Biochemist: The target is a NIPSNAP domain-containing protein from Bacteroidota, and the binder is a nanobody.

Target sequence: MFIERNVFYLKFGASRAAIQLWKDYLSAAHEFDDQIQARLLTDLSGTGYVLVLELTYPTYAELEPSRCRLTQLPSWREFYQKFIPLCERSERTLYKTEVAY

Starting nanobody, numbered straight along the chain: EVQLQASGGGLVQPGGSLRLSCAASGIILKDLRFSWYRQAPGKQREVVATISPTGITFYQDSVEGRFTISRDMAKNTVYLQMNSLKPEDTAVYFCNAKDPSSGKDRYWGQGTQVTVSS

The two are predicted to dock like this:
């Protein structure tokens, strides 16, 4: 199991719009592909206006961008164009899951 | 009472076109996700097309480029334009409305039969 963690640093005041946009996209995408495993998180404390998307992949091969189930959907481009103006910058980190309970 | 009324099905030759309509009453379209599902004999019901509250459209791979989901907020109606129809598109088609924030508010329309035969 591998986790891709995307930390998006949003523009001041953009959290509600960004959350709604991602919730709408993820729920519809999951309906079409129930193998998409995603978690959307927001800051509870610390740096404000942070949105975290965690994607879970069963194998290392699925980390290839051309095999990303979420971003290879035809609707991704339209969605992403609406998201980009809300975001200032992002960070992407990959993790290997050693154990989960 | 919330009601979804699907219509527009029928018999058509391969390569033909049909437009399905789903008229909604007792519900406001603005904040809902609408989907078209289909169920062929002996098969599980599958999602065909979805339009999100923000207007983003999703399509099953087998219909991408041939089917178009749209909505008319003034008429409170969702459409499925089906072009280049194939025999494998034969199924009963259903419309569905869901509040994406709730997960519990699912409304189903009656099915409309689409038959594509040579």
């Amino acid at each position: 199991m591998f986790i891709e963690r995307n930390v998006f640093y949003l523009k001041f005041g953009a959290s509600r719009a960004a959350i709604q946009l991602w919730k709408d996209y993820l729920s519809a995408a999951h309906e079409f592909d129930d193998q998409i495993q995603a978690r959307l998180l927001t800051d509870l404390s610390g740096t404000g206006y942070v949105l975290v998307l965690e994607l879970t992949y069963p194998t290392y091969a699925e980390l290839e961008p051309s095999r990303c189930r979420l971003t290879q959907l035809p609707s991704w481009r339209e969605f992403y164009q609406k998201f980009i103006p809300l975001c200032e910058r992002s960070e992407r980190t990959l993790y290997k899951t050693e154990v989960a309970y | 009472e919330v009601q979804l009324q699907a219509s527009g099905g029928g018999l058509v030759q391969p390569g033909g076109s049909l437009r399905l309509s789903c008229a909604a009453s007792g519900i406001i379209l603005k904040d809902l996700r609408f989907s078209w599902y289909r169920q062929a004999p002996g098969k599980q019901r599958e999602v065909v097309a979805t339009i999100s509250p923000t207007g983003i459209t999703f399509y099953q791979d087998s219909v991408e480029g041939r089917f178009t989901i749209s909505r008319d907020m003034a008429k409170n109606t969702v459409y499925l334009q089906m072009n280049s129809l194939k025999p494998e598109d034969t199924a009963v088609y259903f419309c569905n409305a869901k509040d994406p924030s709730s997960g519990k508010d699912r409304y189903w329309g009656q099915g409309t039969q689409v038959t594509v035969s040579s």

Structures and outcomes alike come from computer models, and no experiment has tested any of them. The first mutant carries R33I, in CDR1. What happens when that long, positively charged side chain becomes a compact, greasy one?

Structural biologist: The replacement is predicted to be strongly beneficial, so Ile33 is carried forward. The starting nanobody has no reliable predicted placement on the target, so there are no old contacts to compare. In the mutant, Ile33 rests against the target's Ser27, Ala28 and Glu31, all on a helix. A likely reason is that a compact hydrophobic side chain suits the small Ala28 surface better than a long charged one.

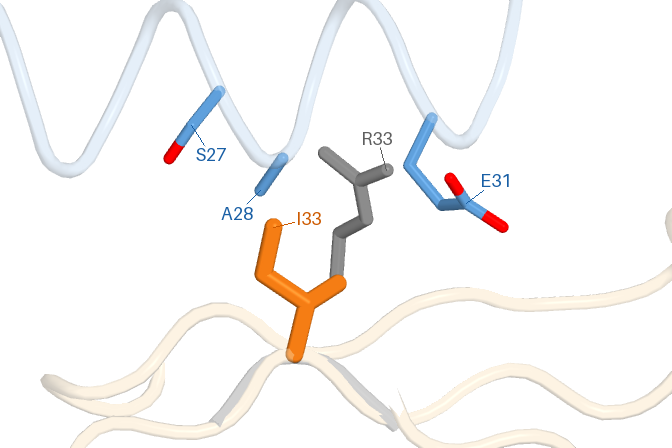
R33I in close-up, with the old binder laid onto the new pose: old side chain gray, new one orange, and target residues Ser27, Ala28 and Glu31 blue. The close-ups each come from a single predicted structure, whose polar contacts are dashed; the text counts only contacts that most of the models share.

Biochemist: Next is S35N, also in CDR1, tried on the parent with Ile33. It swaps a small polar side chain for a larger one. How does it fare?

Structural biologist: It is computed to be unfavorable, by a clear margin, and the parent stays as it was. Ser35 only grazes the target's Glu31, whereas Asn35 makes fuller contact with it. Elsewhere, Pro53 gains contact with the target's Asp24, but Ile33 loses Glu31, and binder residues Ser52 and Thr54 lose hydrogen bonds to Asp24. The extra bulk of Asn35 may shift its neighbors, costing more than its own contact brings.

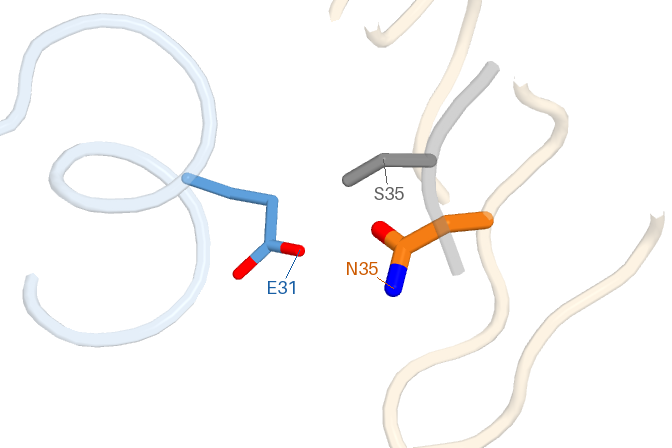
S35N in close-up, with the target's Glu31.

Biochemist: Now a double mutant in CDR2: P53I and T54N. One replacement exchanges a rigid ring for a branched hydrophobic chain; the other exchanges one polar side chain for another. What does the pair do?

Structural biologist: The pair comes out clearly ahead in the prediction, and both replacements join the parent. Pro53 is only marginally near Asp24; Ile53 packs against it and hydrogen-bonds to it through its own backbone. Asn54 keeps the side-chain and backbone hydrogen bonds that Thr54 makes to Asp24, though not its packing there. Lys98 of the binder also gains a hydrogen bond to the target's Ser27, while Ile33 loses Glu31. Proline has no backbone N–H to offer, which may be part of the difference at position 53, but the two effects cannot be separated.

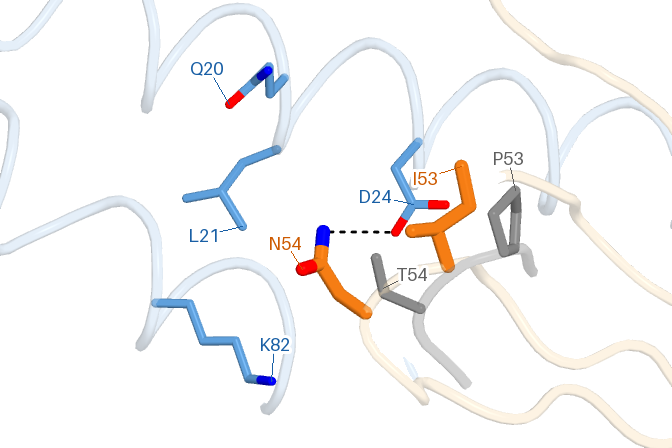
P53I and T54N in close-up, with target residues Gln20, Leu21, Asp24 and Lys82.

Biochemist: Staying in CDR2, the next mutant combines S52L with T57A. Both replacements remove a hydroxyl. Does the parent gain or lose?

Structural biologist: Neither, really: the pair is predicted to be neutral, and the parent is kept. Ser52 hydrogen-bonds to Asp24; Leu52 gives that up and packs on Asp24 and Tyr25 instead. Position 57 stays at the margin, near the target's Ser75, with either residue. Ile33 moves its contact from Ser27 and Ala28 to Asp24, Thr50 loses Ala28, and Val47 and Asn54 gain contact with Glu31 and Lys82. Added hydrophobic contact probably offsets the lost polar one.

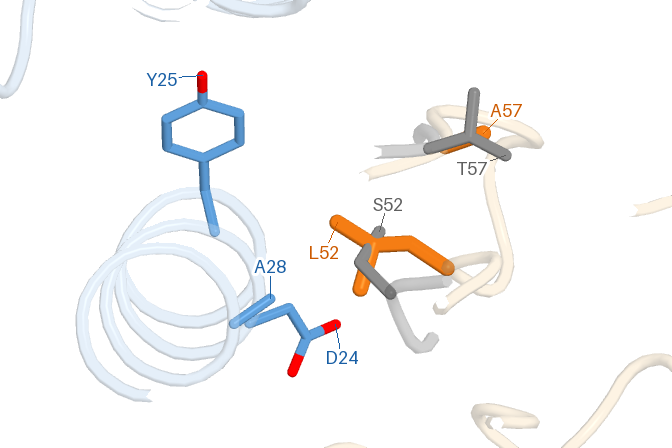
S52L and T57A in close-up, with target residues Asp24, Tyr25 and Ala28.

Biochemist: What about I53R with F58Y? The first introduces a positive charge, the second adds a hydroxyl to an aromatic ring.

Structural biologist: This mutant is strongly disfavored by the calculation, and the parent remains. The model no longer settles on a dependable placement, so no new contacts can be read. In the parent, Ile53 packs on Asp24 and bonds to it through its backbone, while Phe58 lies against Tyr25, Ala28, Ala29, Phe32, Leu73 and Ser75. Tyrosine's hydroxyl may be unwelcome on that largely hydrophobic patch, but the loss cannot be assigned to either replacement. An arginine near an aspartate might have been expected to help, yet it does not rescue this combination.

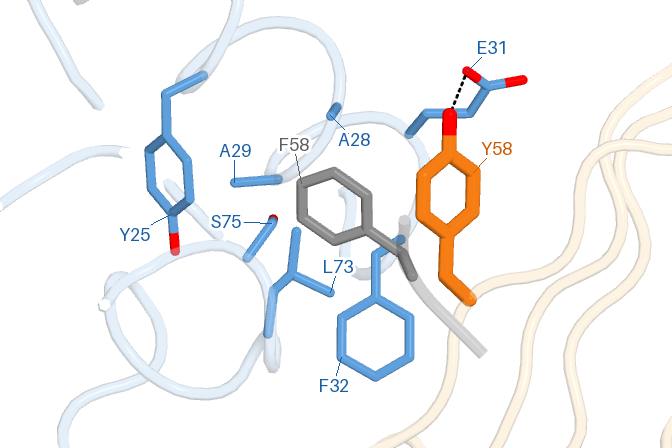
F58Y in close-up, with target residues Tyr25, Ala28, Ala29, Glu31, Phe32, Leu73 and Ser75.

Biochemist: A triple mutant follows: S35E in CDR1, with T50R and S52I in CDR2. That brings two charges and one hydrophobic side chain. What is the verdict?

Structural biologist: It is predicted to be severely deleterious, and the parent is unchanged. The binding pose becomes unreliable. What is at stake is Ser35's light touch on Glu31, Thr50's packing on Ala28 and Ser52's hydrogen bond to Asp24. Glu35 would put a negative charge near the target's own Glu31, a plausible source of repulsion, but the three replacements are not tested apart.

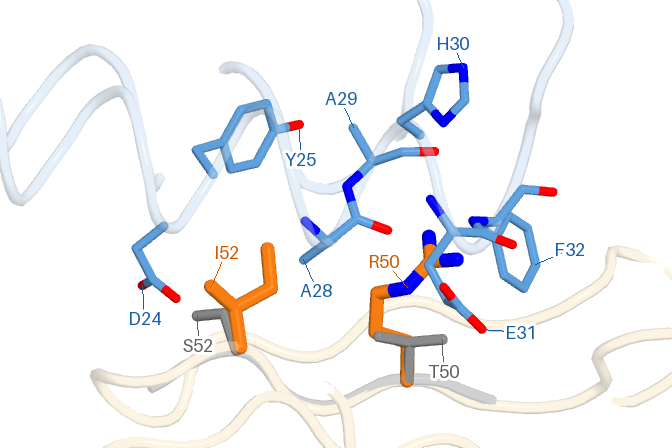
T50R and S52I in close-up, laid onto the earlier design's pose, with target residues Asp24, Tyr25, Ala28, Ala29, His30, Glu31 and Phe32.

Biochemist: Another triple: I28L in CDR1, S52T in CDR2 and P100L in CDR3. All are fairly conservative in polarity. Where does this one land?

Structural biologist: It is computed to be favorable, by a clear margin, and all three replacements enter the parent. Residue 28 makes no lasting contact either way. Thr52 keeps the hydrogen bond to Asp24 that Ser52 makes and adds packing on it. Pro100 merely skims Lys23 and Ser27, while Leu100 packs on Lys23 and Asp24. Asn54 also gains a hydrogen bond to Gln20, and Ile56 gains contact with Lys82; Ile33 trades Ser27 and Ala28 for Asp24, and Thr50 loses Ala28. The fuller side chains at 52 and 100 probably help, though their shares are unknown.

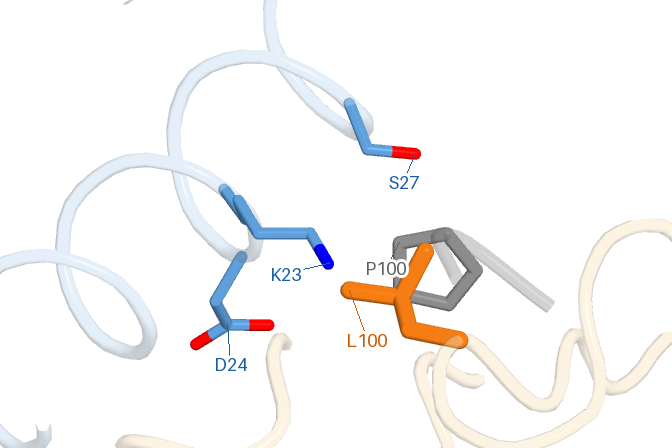
P100L in close-up, with target residues Lys23, Asp24 and Ser27.

Biochemist: On that new parent, T52H and F58L in CDR2 are combined with R106H in CDR3. What comes of it?

Structural biologist: The mutant falls far behind in the prediction, so the parent stands. No trustworthy pose remains. The parent's Thr52 bonds to and packs on Asp24, Phe58 covers Tyr25, Ala28, Ala29, Phe32 and Ser75, and Arg106 forms a salt bridge with Glu31. Histidine is much bulkier than threonine and may not fit at 52, but any of the three could contribute.

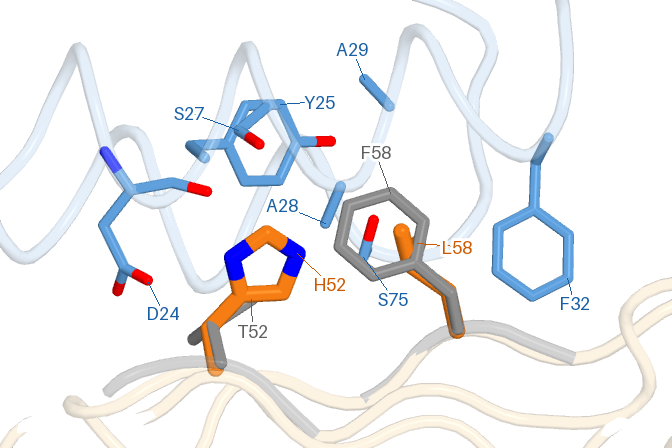
T52H and F58L in close-up, laid onto the earlier design's pose, with target residues Asp24, Tyr25, Ser27, Ala28, Ala29, Phe32 and Ser75.

Biochemist: Consider N54D in CDR2 together with K98P in CDR3. The first changes an amide to an acid; the second removes a positive charge.

Structural biologist: That pair is predicted to be strongly deleterious, and the parent is retained. Again the predicted placement is lost. Asn54 hydrogen-bonds to Gln20 and Asp24, packs on Leu21 and adds a backbone hydrogen bond to Asp24; Lys98 hydrogen-bonds to Ser27. An acid at 54 would face the acidic Asp24, so repulsion is a reasonable suspicion, but K98P may matter as well.

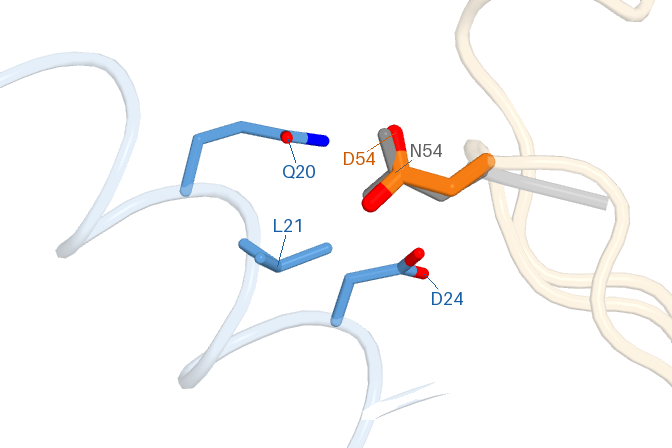
N54D in close-up, laid onto the earlier design's pose, with target residues Gln20, Leu21 and Asp24.

Biochemist: Then take position 54 alone: N54T, with nothing else changed. Does threonine serve as well as asparagine?

Structural biologist: Not according to the model: N54T is disfavored, by a clear margin, and Asn54 stays in the parent. Thr54 still packs on Leu21 and keeps both its side-chain and backbone hydrogen bonds to Asp24. What disappears is the hydrogen bond to Gln20. Since this is a single replacement, the loss belongs to it, and the shorter reach of threonine is a likely reason.

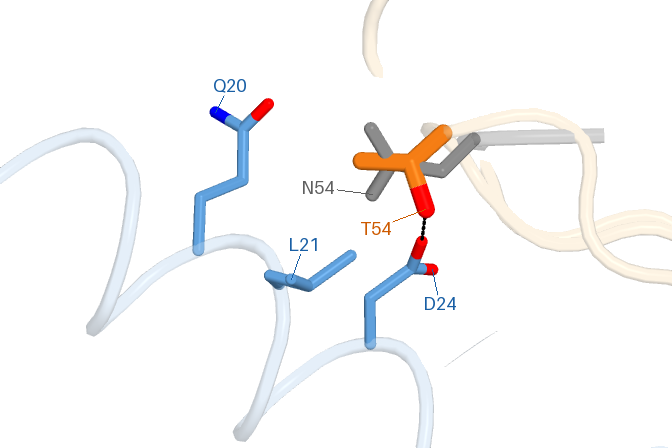
N54T in close-up, with target residues Gln20, Leu21 and Asp24.

Biochemist: The next triple has T57L and F58L in CDR2 and R106K in CDR3. An aromatic ring goes, and one positive charge replaces another.

Structural biologist: This mutant is predicted to be clearly beneficial, and its three replacements are carried forward. Leu58 keeps Tyr25, Ala28 and Phe32 but gives up Ala29 and Ser75. Residue 57 still only brushes Ser75, and Lys106 has no lasting contact where Arg106 had its salt bridge with Glu31. The listed contacts shrink, so they do not explain the gain. They do show that F58L is tolerated here, despite its presence in the failed mutant with T52H and R106H.

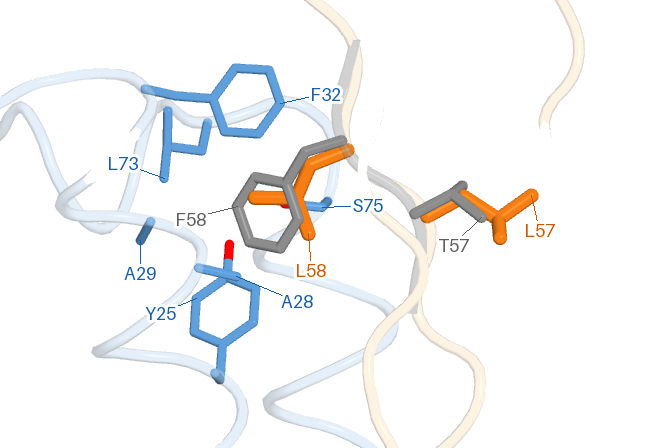
T57L and F58L in close-up, with target residues Tyr25, Ala28, Ala29, Phe32, Leu73 and Ser75.

Biochemist: Now N54L with L100V: a polar side chain made greasy in CDR2, and a greasy one shortened in CDR3. What is the result?

Structural biologist: It comes out clearly behind, and the parent holds. Leu54 retains packing on Leu21 and the backbone hydrogen bond to Asp24, but the side-chain hydrogen bonds to Gln20 and Asp24 are gone. Val100 has only fleeting contact with Lys23, Asp24 and Ser27, where Leu100 packs on the first two. Lost polarity at 54 and lost size at 100 both fit the result.

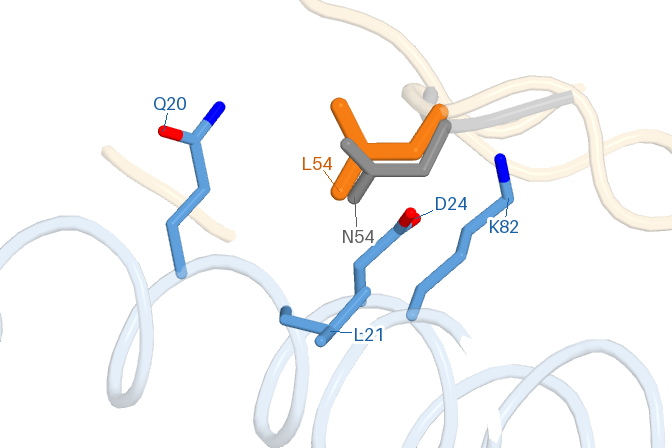
N54L in close-up, with target residues Gln20, Leu21, Asp24 and Lys82.

Biochemist: What if the changes are N54R, L58W and L100Q, which bring a charge, a large aromatic and a polar amide?

Structural biologist: They are computed to be highly unfavorable together, and the parent is kept. The model finds no dependable pose. At risk are Asn54's bonds to Gln20 and Asp24, Leu58's packing on Tyr25, Ala28 and Phe32, and Leu100's packing on Lys23 and Asp24. Tryptophan may be too large for its site, but the damage cannot be apportioned.

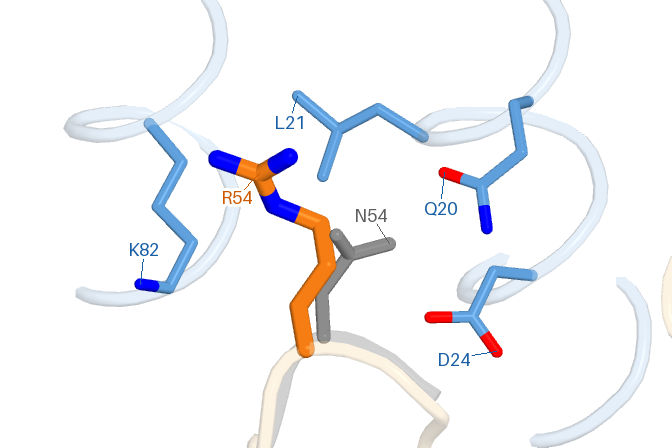
N54R in close-up, laid onto the earlier design's pose, with target residues Gln20, Leu21, Asp24 and Lys82.

Biochemist: Another triple: I56R and L58M in CDR2, plus L100V in CDR3. How does the parent respond?

Structural biologist: Badly: the mutant is predicted to be strongly deleterious and is not adopted. Its placement cannot be relied on. Ile56 in the parent packs on Tyr25, Glu78, Phe79 and Lys82. Arginine there could meet Glu78, but it would also bring a positive charge near Lys82 and bulk against Phe79, which may be why it does not help. L58M and L100V remain possible contributors.

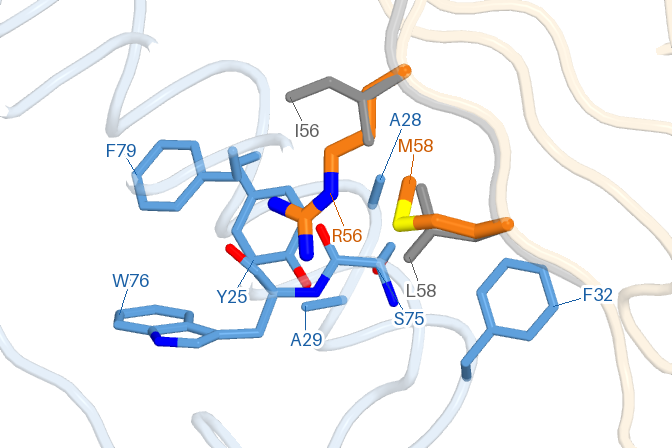
I56R and L58M in close-up, laid onto the earlier design's pose, with target residues Tyr25, Ala28, Ala29, Phe32, Ser75, Trp76 and Phe79.

Biochemist: And T52H with L100D, one in CDR2 and one in CDR3?

Structural biologist: The calculation strongly disfavors the pair, leaving the parent in place. A reliable pose is lost once more. Thr52's hydrogen bond and packing at Asp24 are at stake, as is Leu100's packing on Lys23 and Asp24. Asp100 could attract Lys23 but repel Asp24, and it lacks leucine's greasy surface; which replacement does more harm is unresolved.

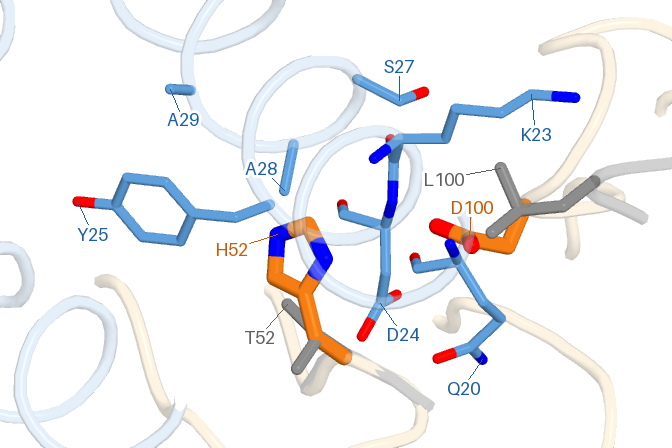
T52H and L100D in close-up, laid onto the earlier design's pose, with target residues Gln20, Lys23, Asp24, Tyr25, Ser27, Ala28 and Ala29.

Biochemist: Consider I56Y with L100F, which puts aromatic rings in place of two aliphatic side chains, in CDR2 and CDR3.

Structural biologist: The pair is predicted to be severely deleterious, and the parent is unchanged. No steady placement emerges to replace Ile56's contacts with Tyr25, Glu78, Phe79 and Lys82, or Leu100's with Lys23 and Asp24. Both rings are larger than the side chains they replace, so crowding is plausible, at one site or both.

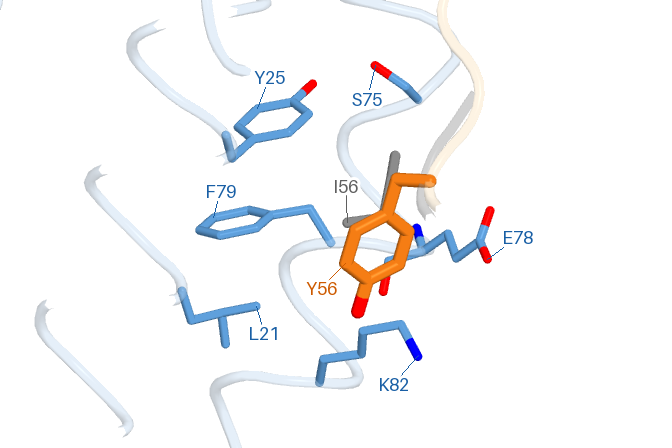
I56Y in close-up, laid onto the earlier design's pose, with target residues Leu21, Tyr25, Ser75, Glu78, Phe79 and Lys82.

Biochemist: Which sequence is the best overall, and what does this target want from a binder?

Structural biologist: The best is the parent that took on T57L, F58L and R106K, on top of R33I, P53I, T54N, I28L, S52T and P100L. It is predicted to be far better than the starting nanobody.

Final nanobody: EVQLQASGGGLVQPGGSLRLSCAASGILLKDLIFSWYRQAPGKQREVVATITINGILLYQDSVEGRFTISRDMAKNTVYLQMNSLKPEDTAVYFCNAKDLSSGKDKYWGQGTQVTVSS

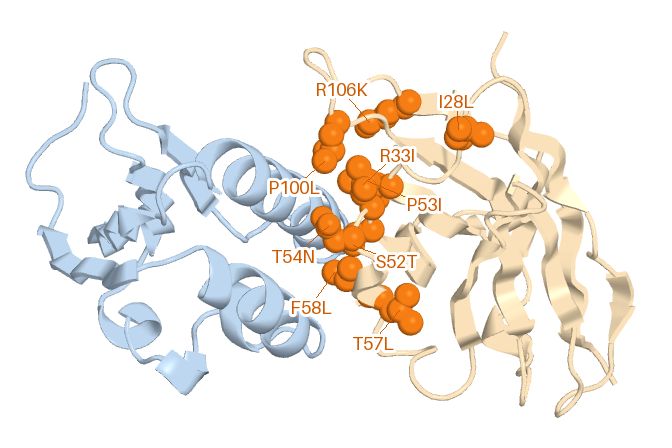
The whole final complex, with the target pale blue, the nanobody pale orange and the side chains that differ from the start shown as orange spheres.

Structural biologist: The predictions favor a CDR2-centered interface around the target's Asp24. Position 54 wants asparagine, which reaches both Gln20 and Asp24: threonine alone is worse, and leucine, aspartate and arginine all appear in losing combinations. Position 52 suits a small hydroxyl side chain, with Thr52 in the best design; leucine is tolerated in a neutral pair, while histidine appears in two large losses. Ile53 adds packing and a backbone hydrogen bond to Asp24.

Hydrophobic side chains of moderate size suit the flanks: Ile33, Ile56 against Tyr25 and Phe79, Leu58 against Tyr25, Ala28 and Phe32, and Leu100 against Lys23 and Asp24. At 56, both arginine and tyrosine accompany large losses. At 100, valine, glutamine, aspartate and phenylalanine all occur in losing mutants, never alone. At 58, phenylalanine also works in earlier parents, so leucine's own benefit is unproven.

Small Ser35 is best left alone, since asparagine by itself is unfavorable there. The salt bridge from Arg106 to Glu31 seems dispensable, at least alongside T57L and F58L. The main things to avoid are extra bulk or charge in the packed positions and the loss of Asn54's polar reach, remembering that most of the large losses come from combined replacements.